The starting design was a 69-residue minibinder that laid four β-strands against a mostly helical surface of its target, the acetolactate synthase small subunit from Bacillota.

Target sequence: MEQRHVLSVLVKNSSGVLSRVSGLFSRRGYNIDSLTVGRTEDEKISRMTIAIVGDNDTLEQVKKQLDKLEDVIKVIDLKNGNSVYRELVLIKVKADAEKRAAINEIVTIFRSKIIDVSVDTLTIELTGDESKISALIKLMEEYGVQELVRTGVTALERGDKTIRSH

Starting design: GLLITISRRLRLRNKDGNLIDIEIIPLIRLDDNGTLTTVIIIRIYDEDGNLIREFTFTEIETYRRRRRQ

Folding the sequences together gives this model.
Amino acid sequence: MEQRHVLSVLVKNSSGVLSRVSGLFSRRGYNIDSLTVGRTEDEKISRMTIAIVGDNDTLEQVKKQLDKLEDVIKVIDLKNGNSVYRELVLIKVKADAEKRAAINEIVTIFRSKIIDVSVDTLTIELTGDESKISALIKLMEEYGVQELVRTGVTALERGDKTIRSH
Amino acid sequence: GLLITISRRLRLRNKDGNLIDIEIIPLIRLDDNGTLTTVIIIRIYDEDGNLIREFTFTEIETYRRRRRQ
């Protein structure tokens, strides 16, 4: 059964690490939904969050291949029931004066923000999980989405455990 | 837990020129352990009242009690 899996990968902040990780995925044809990376509290170490669509066998293959890379320190599976998932999206929507009030009401219900207003557009900022972002995008499609950018998911395990404690 | 809902209905002409109704239904429950669950149901109807789209999202927030010293 194909599912979305979220892996968290601790890597050395060395030259070419992103290239090696992404090359692994492209050579093997894994279906990547997103990949994000940023420095951790240790500036020599970065953390990647990789969302993959596949079955459990695919997930295990990916974990094994990542573990083989010299620069990879740790790989964990951040399971939905035990993790927080967040992604930031910016959505530019068609919004003439007659539609702004309705759009603003939706933005408020979603607890999102209008971050730019122009004559014919509104730009909406939303941070949330996949279902919340998907719902806002689908609803804004009724107005017309001119452009959209999204960061890709980032994630942490709930509770007091850390990636290093695995 | 407490269940609260206040629905909202928005009538507008969409980007394709069609008159639609957007219904937004929040279902909010606060559990005894401090977990707040919000389910938002979104339904879009055509001008004849037929349901043409439905989608949902859920937010879960956990509020911790302060520990006594």

The binder's L10, I22, I24, I42, F55 and F57 covered a hydrophobic patch that included target I106, I109, F110, A135 and L139. Around it, binder R8 paired with target E105, R53 with E141 and E142, and E59 and E61 with R111. Throughout, residues numbered above 69 are the target's. All structures and effects on binding were computed, not measured.

The first round made F55W on strand 4, where the phenylalanine rested on target A135, K138 and L139. This was predicted to strengthen binding, and the variant became the current lead. Tryptophan kept all three partners and added a hydrogen bond to the A135 backbone. Its larger ring and indole NH probably both suited this spot.

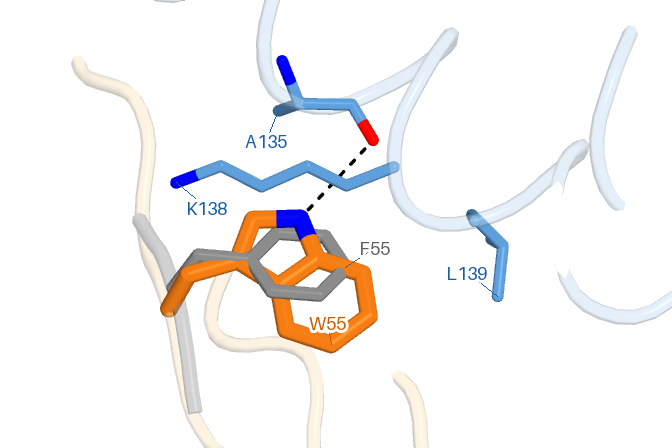
F55W beside target A135, K138 and L139, with the old side chain in gray, the new one in orange and target residues in blue. The close-ups each come from a single predicted structure, whose polar contacts are dashed; the text goes by what most predictions agree on, which may be fewer bonds.

Round 2 combined L10I+F57L. L10 had touched target A102 and I106, while F57 lay against F110, S131, K132 and A135. Predicted affinity was lower, so the lead stood. I10 reached only I106, and L57 kept the same neighbors with a smaller side chain. Either change could have loosened the packing.

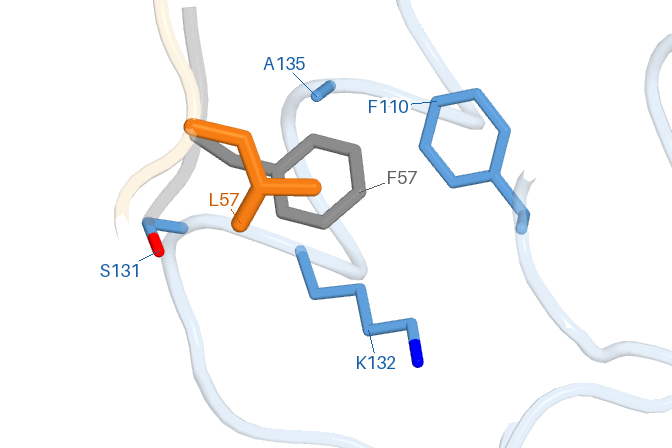
F57L with target F110, S131, K132 and A135.

Next came R8Y+R13W+N14Y+R53K. R8 had formed a salt bridge with target E105 and touched I109, R13 grazed K99, and N14 and R53 held E142 by a hydrogen bond and a salt bridge. Predicted affinity fell sharply, and the variant was dropped. It had no reliable placement on the target. Trading three polar residues for aromatics may have cost too much pairing, though no single cause could be identified.

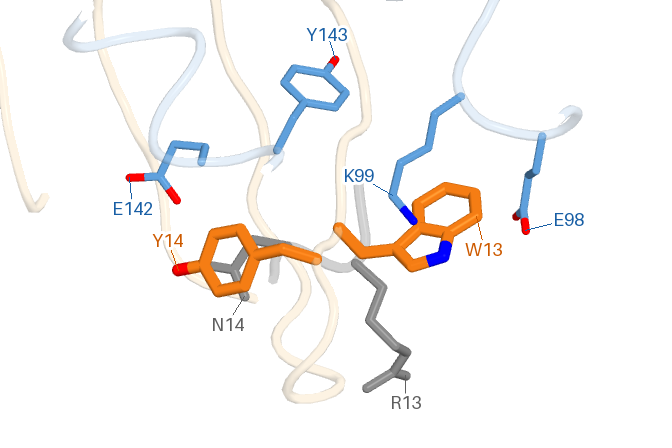
R13W and N14Y overlaid on the lead's pose, near target E98, K99, E142 and Y143.

Round 4 tested L12R+I22T+I24F+E59K. L12 had contacted target K99, E142 and Y143, I22 sat on L139 and Y143, I24 on I109, and E59 paired with R111 and K132. The set was predicted to weaken binding greatly and was discarded. The complex could not be modelled with confidence. Added polarity over the hydrophobic patch and a lysine facing two positive residues were both plausible causes.

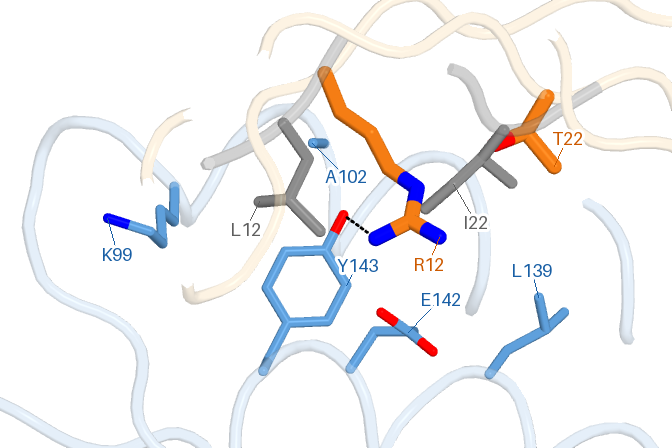
L12R and I22T among target K99, A102, L139, E142 and Y143.

In round 5, I20L+I42V altered one isoleucine lying against target E142 and another against F110 and L139. The lead stayed, as predicted affinity was much lower. No dependable binding pose emerged, leaving such a large effect from conservative substitutions unexplained.

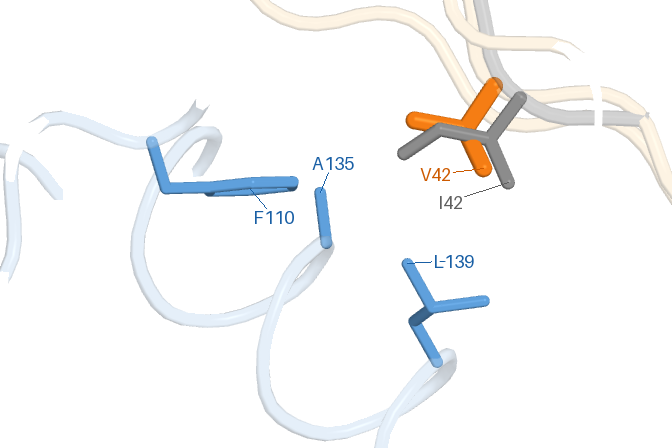
I42V next to target F110, A135 and L139.

Round 6 introduced K15V+P26Q. The loop residue K15 had touched target E141 and G144 and made a backbone hydrogen bond with E142, while P26 on strand 2 had no consistent partner. Predicted affinity was higher, and this became the current lead. V15 kept the backbone bond and met Y143, and Q26 reached I109, which R8 stopped touching. The new packing may have helped, as may removing a proline from a strand, but the two substitutions were not separated.

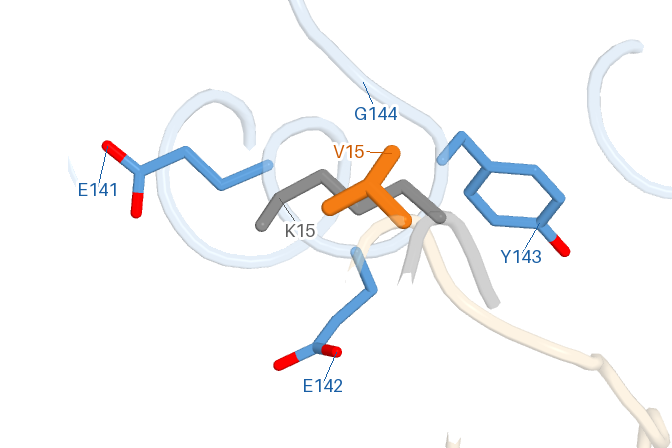
K15V alongside target E141, E142, Y143 and G144.

L12I followed in round 7, at the strand 1 leucine contacting target K99, E142 and Y143. Predicted affinity was essentially unchanged, and leucine was retained. I12 touched only Y143, but V15 picked up E142 and G144 and R8 regained I109, perhaps offsetting the loss.

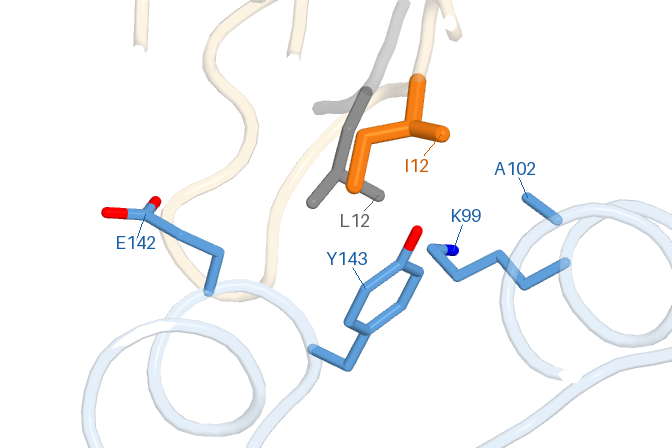
L12I with target K99, A102, E142 and Y143.

Round 8 paired L12Y+E61W, replacing that same leucine and the glutamate bridged to target R111. The pair was predicted to weaken binding severely and was set aside. Its position on the target was uncertain. Tyrosine may have been too bulky at position 12, and tryptophan could not supply the lost negative charge.

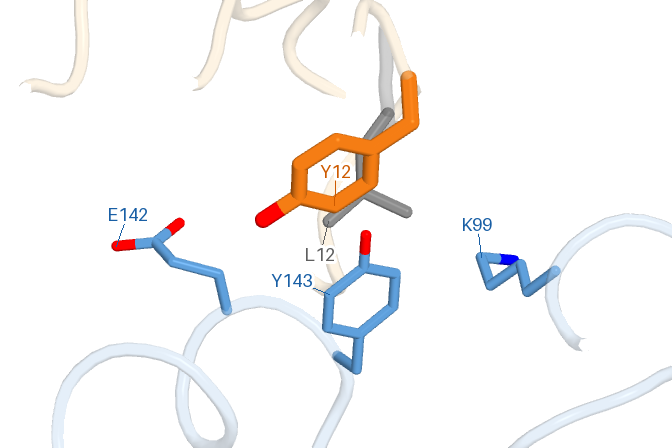
L12Y near target K99, E142 and Y143.

Round 9 made L10W+I40V+E59D+E61D. L10 had rested on target A102 and I106, and I40 on I109. Both glutamates paired with R111, and E59 also with K132. With higher predicted affinity, the variant took over as the current lead. W10 extended its coverage to E105, V40 only brushed I109, and the shorter aspartates preserved the salt bridges. The broad indole against the target helix was a plausible contributor, although it was never tested alone.

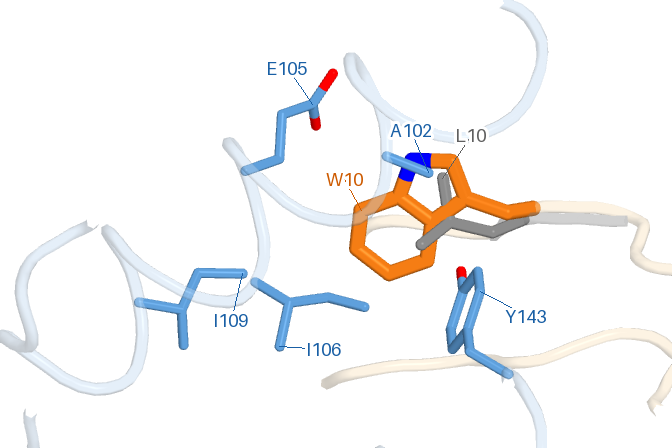
L10W facing target A102, E105, I106, I109 and Y143.

Round 10 tried F57L by itself, where the ring now touched target F110, K132 and A135. Predicted affinity dropped steeply, and phenylalanine stayed. L57 kept those neighbors and added S131, but W55 lost L139 and its hydrogen bond to A135, and V15 left Y143. Despite new contacts elsewhere, the interface seemed to need the full ring here to stay well seated.

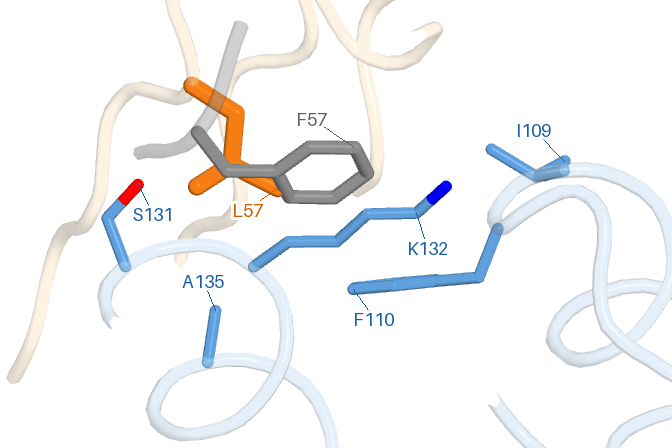
F57L amid target I109, F110, S131, K132 and A135.

In round 11, V15Y+F57I changed that phenylalanine along with the valine that touched target Y143 and bonded to the E142 backbone. This was predicted to weaken binding and was not kept. Y15 added K94 and G144, but I57 lost K132, and W55 came away from A135. That echoed the previous round, suggesting that F57 helped position W55.

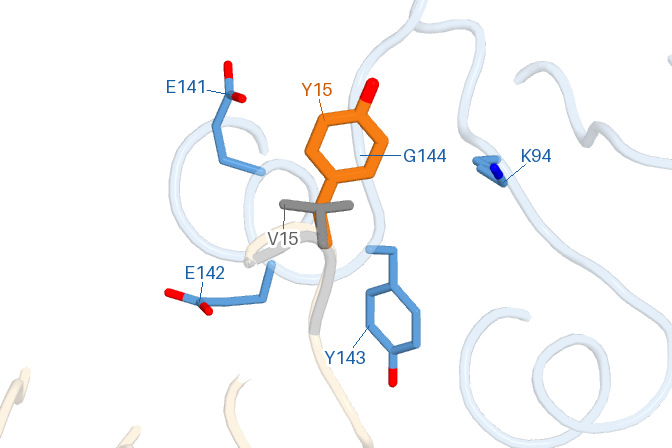
V15Y beside target K94, E141, E142, Y143 and G144.

Round 12 applied L12V+N14T+V15D+R53L. All four original residues had contacted target E142, with L12 and V15 also on Y143 and L12 on K99. Predicted affinity was far lower, leaving the lead in place. D15 gained a salt bridge with K94, but T14 lost the hydrogen bond to E142, L53 lost the salt bridge, and V12 touched only Y143. The new ion pair apparently could not replace the network around E142.

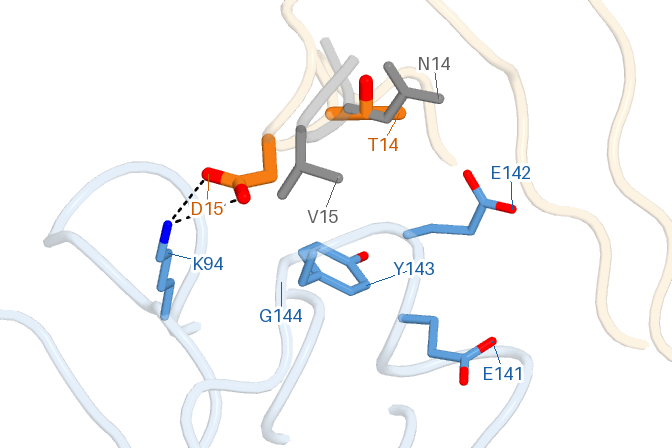
V15D and N14T with target K94, E141, E142, Y143 and G144.

Round 13 isolated R53K, at the strand 4 arginine paired with target E142. It made little difference to predicted affinity, and the lead kept arginine. Lysine formed the same salt bridge, suggesting that positive charge mattered more than the particular side chain.

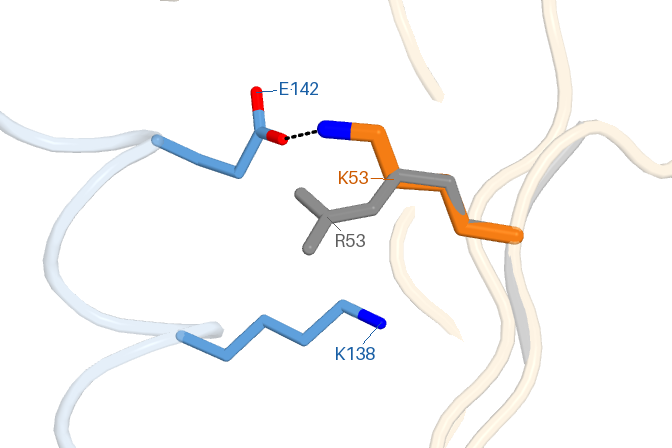
R53K near target K138 and E142.

T38D, in round 14, replaced a strand 3 threonine that only skimmed target R111. The substitution was predicted to weaken binding substantially and was rejected. D38 made no salt bridge with R111 and instead grazed I109. An unpaired charge beside a hydrophobic residue may have been costly, but the contacts did little to explain so large a drop.

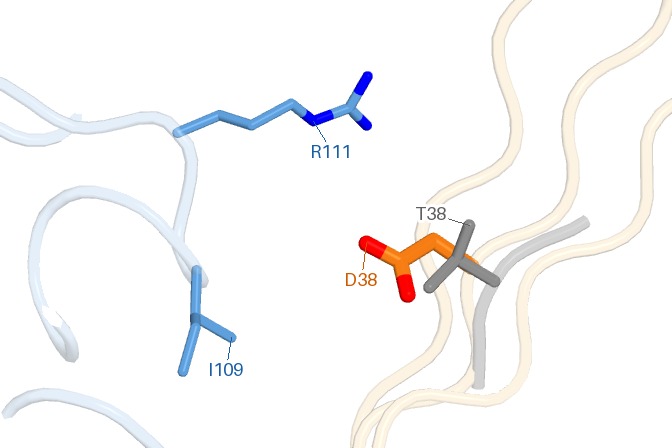
T38D with target I109 and R111.

Round 15 combined N14T+Q26R+T56W+F57K. N14 had hydrogen-bonded to target E142, Q26 touched I109, T56 brushed S131, and F57 covered F110, K132 and A135. A large fall in predicted affinity left the lead unchanged. No trustworthy pose was found. Putting lysine against F110 and beside the positive K132 was one likely problem among several.

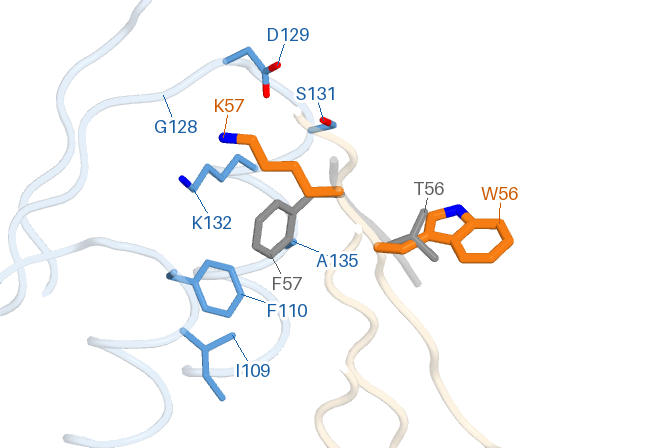
F57K and T56W superimposed on the lead's pose, with target I109, F110, G128, D129, S131, K132 and A135.

In round 16, R8W+I20E+R53H+D61Y replaced the salt-bridge partners of target E105, E142 and R111, plus the isoleucine lying against E142. Predicted affinity was much lower, and none was carried forward. All three bridges disappeared, although W8 touched I109 and Y61 hydrogen-bonded to R111. E20 also brought a negative charge close to E142, so poorer charge matching probably contributed.

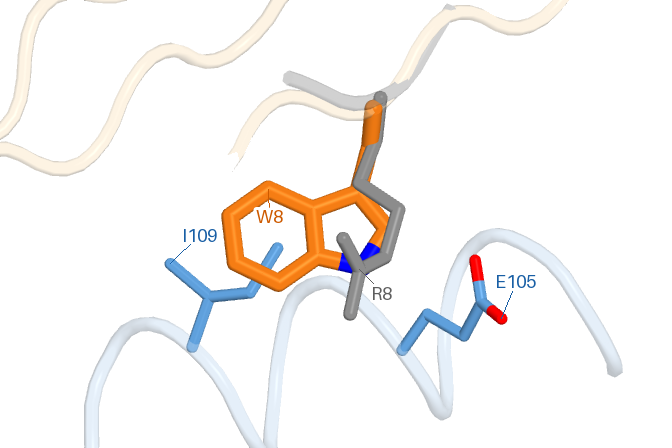
R8W by target E105 and I109.

Round 17 tested I22W+R53E, where I22 had sat on target L139 and Y143 and R53 had paired with E142. These were predicted to weaken binding strongly, so the lead held. W22 exchanged Y143 for E142, E53 had no stable partner, and I42 lost L139 while W55 lost A135. Crowding by the new ring and the charge reversal could each have been responsible.

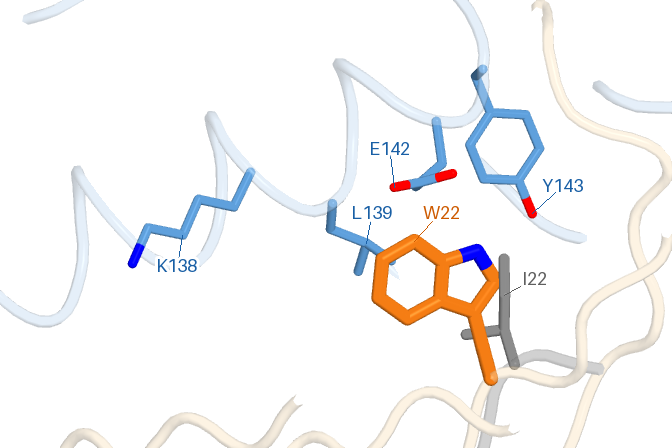
I22W among target K138, L139, E142 and Y143.

Round 18 made V15N+W55Y. V15 had contacted target E142 and Y143, while W55 lay on A135, K138 and L139 and bonded to the A135 backbone. Predicted affinity stayed about level, and the lead was kept. Y55 lost the hydrogen bond and L139, but N15 gained G144 and a hydrogen bond to K94. The gains and losses may have balanced.

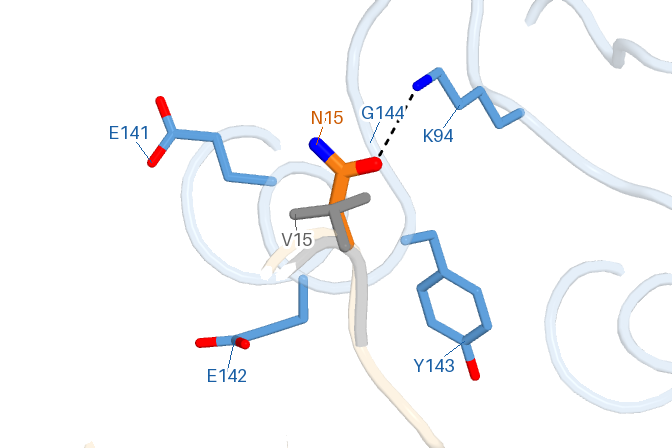
V15N alongside target K94, E141, E142, Y143 and G144.

Round 19 brought N14R+D59K, replacing the asparagine bonded to target E142 and the aspartate paired with R111 and K132. Predicted affinity was drastically lower, and the variant was discarded. It could not be placed reliably. As in round 4, lysine at position 59 would have faced two positive residues, though it was never tested alone.

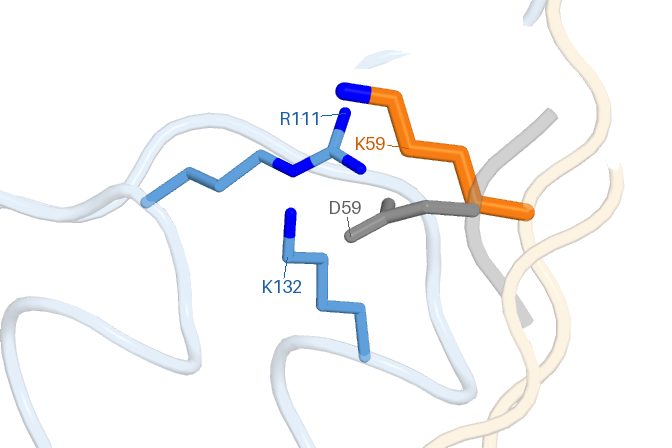
D59K overlaid on the lead's pose, near target R111 and K132.

The best design overall was the lead from round 9, carrying L10W+K15V+P26Q+I40V+F55W+E59D+E61D. Its predicted affinity was far higher than the starting design's, and its interface was modelled with confidence.

Final design: GLLITISRRWRLRNVDGNLIDIEIIQLIRLDDNGTLTTVVIIRIYDEDGNLIREWTFTDIDTYRRRRRQ

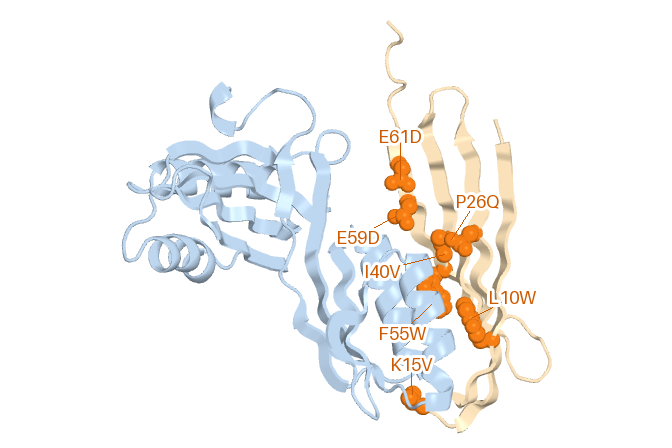
The whole final complex, with the target in pale blue, the binder in pale orange and side chains that differ from the start as orange spheres.

The predictions favored a hydrophobic center with large aromatics at particular sites. The clearest evidence, from single substitutions, was for tryptophan over phenylalanine at binder position 55, against target A135, K138 and L139, and for phenylalanine over leucine at 57, against F110. W10 on the helix bearing A102 and I106, V15 by Y143 and Q26 by I109 also belonged to favorable sets. Medium aliphatic residues at 12, 20, 22, 24 and 42 completed the packing.

At the rim, the predictions favored matched charges: R8 for target E105, arginine or lysine at 53 together with N14 for E142, and acidic residues at 59 and 61 for R111 and K132. Position 15 kept its backbone bond to E142 with varied side chains. The changes to avoid were an aspartate at 38 and a smaller residue at 57 and, on weaker evidence from combined substitutions, aromatics at 12 or 22, lost salt bridges, and like charges facing E142, R111 or K132.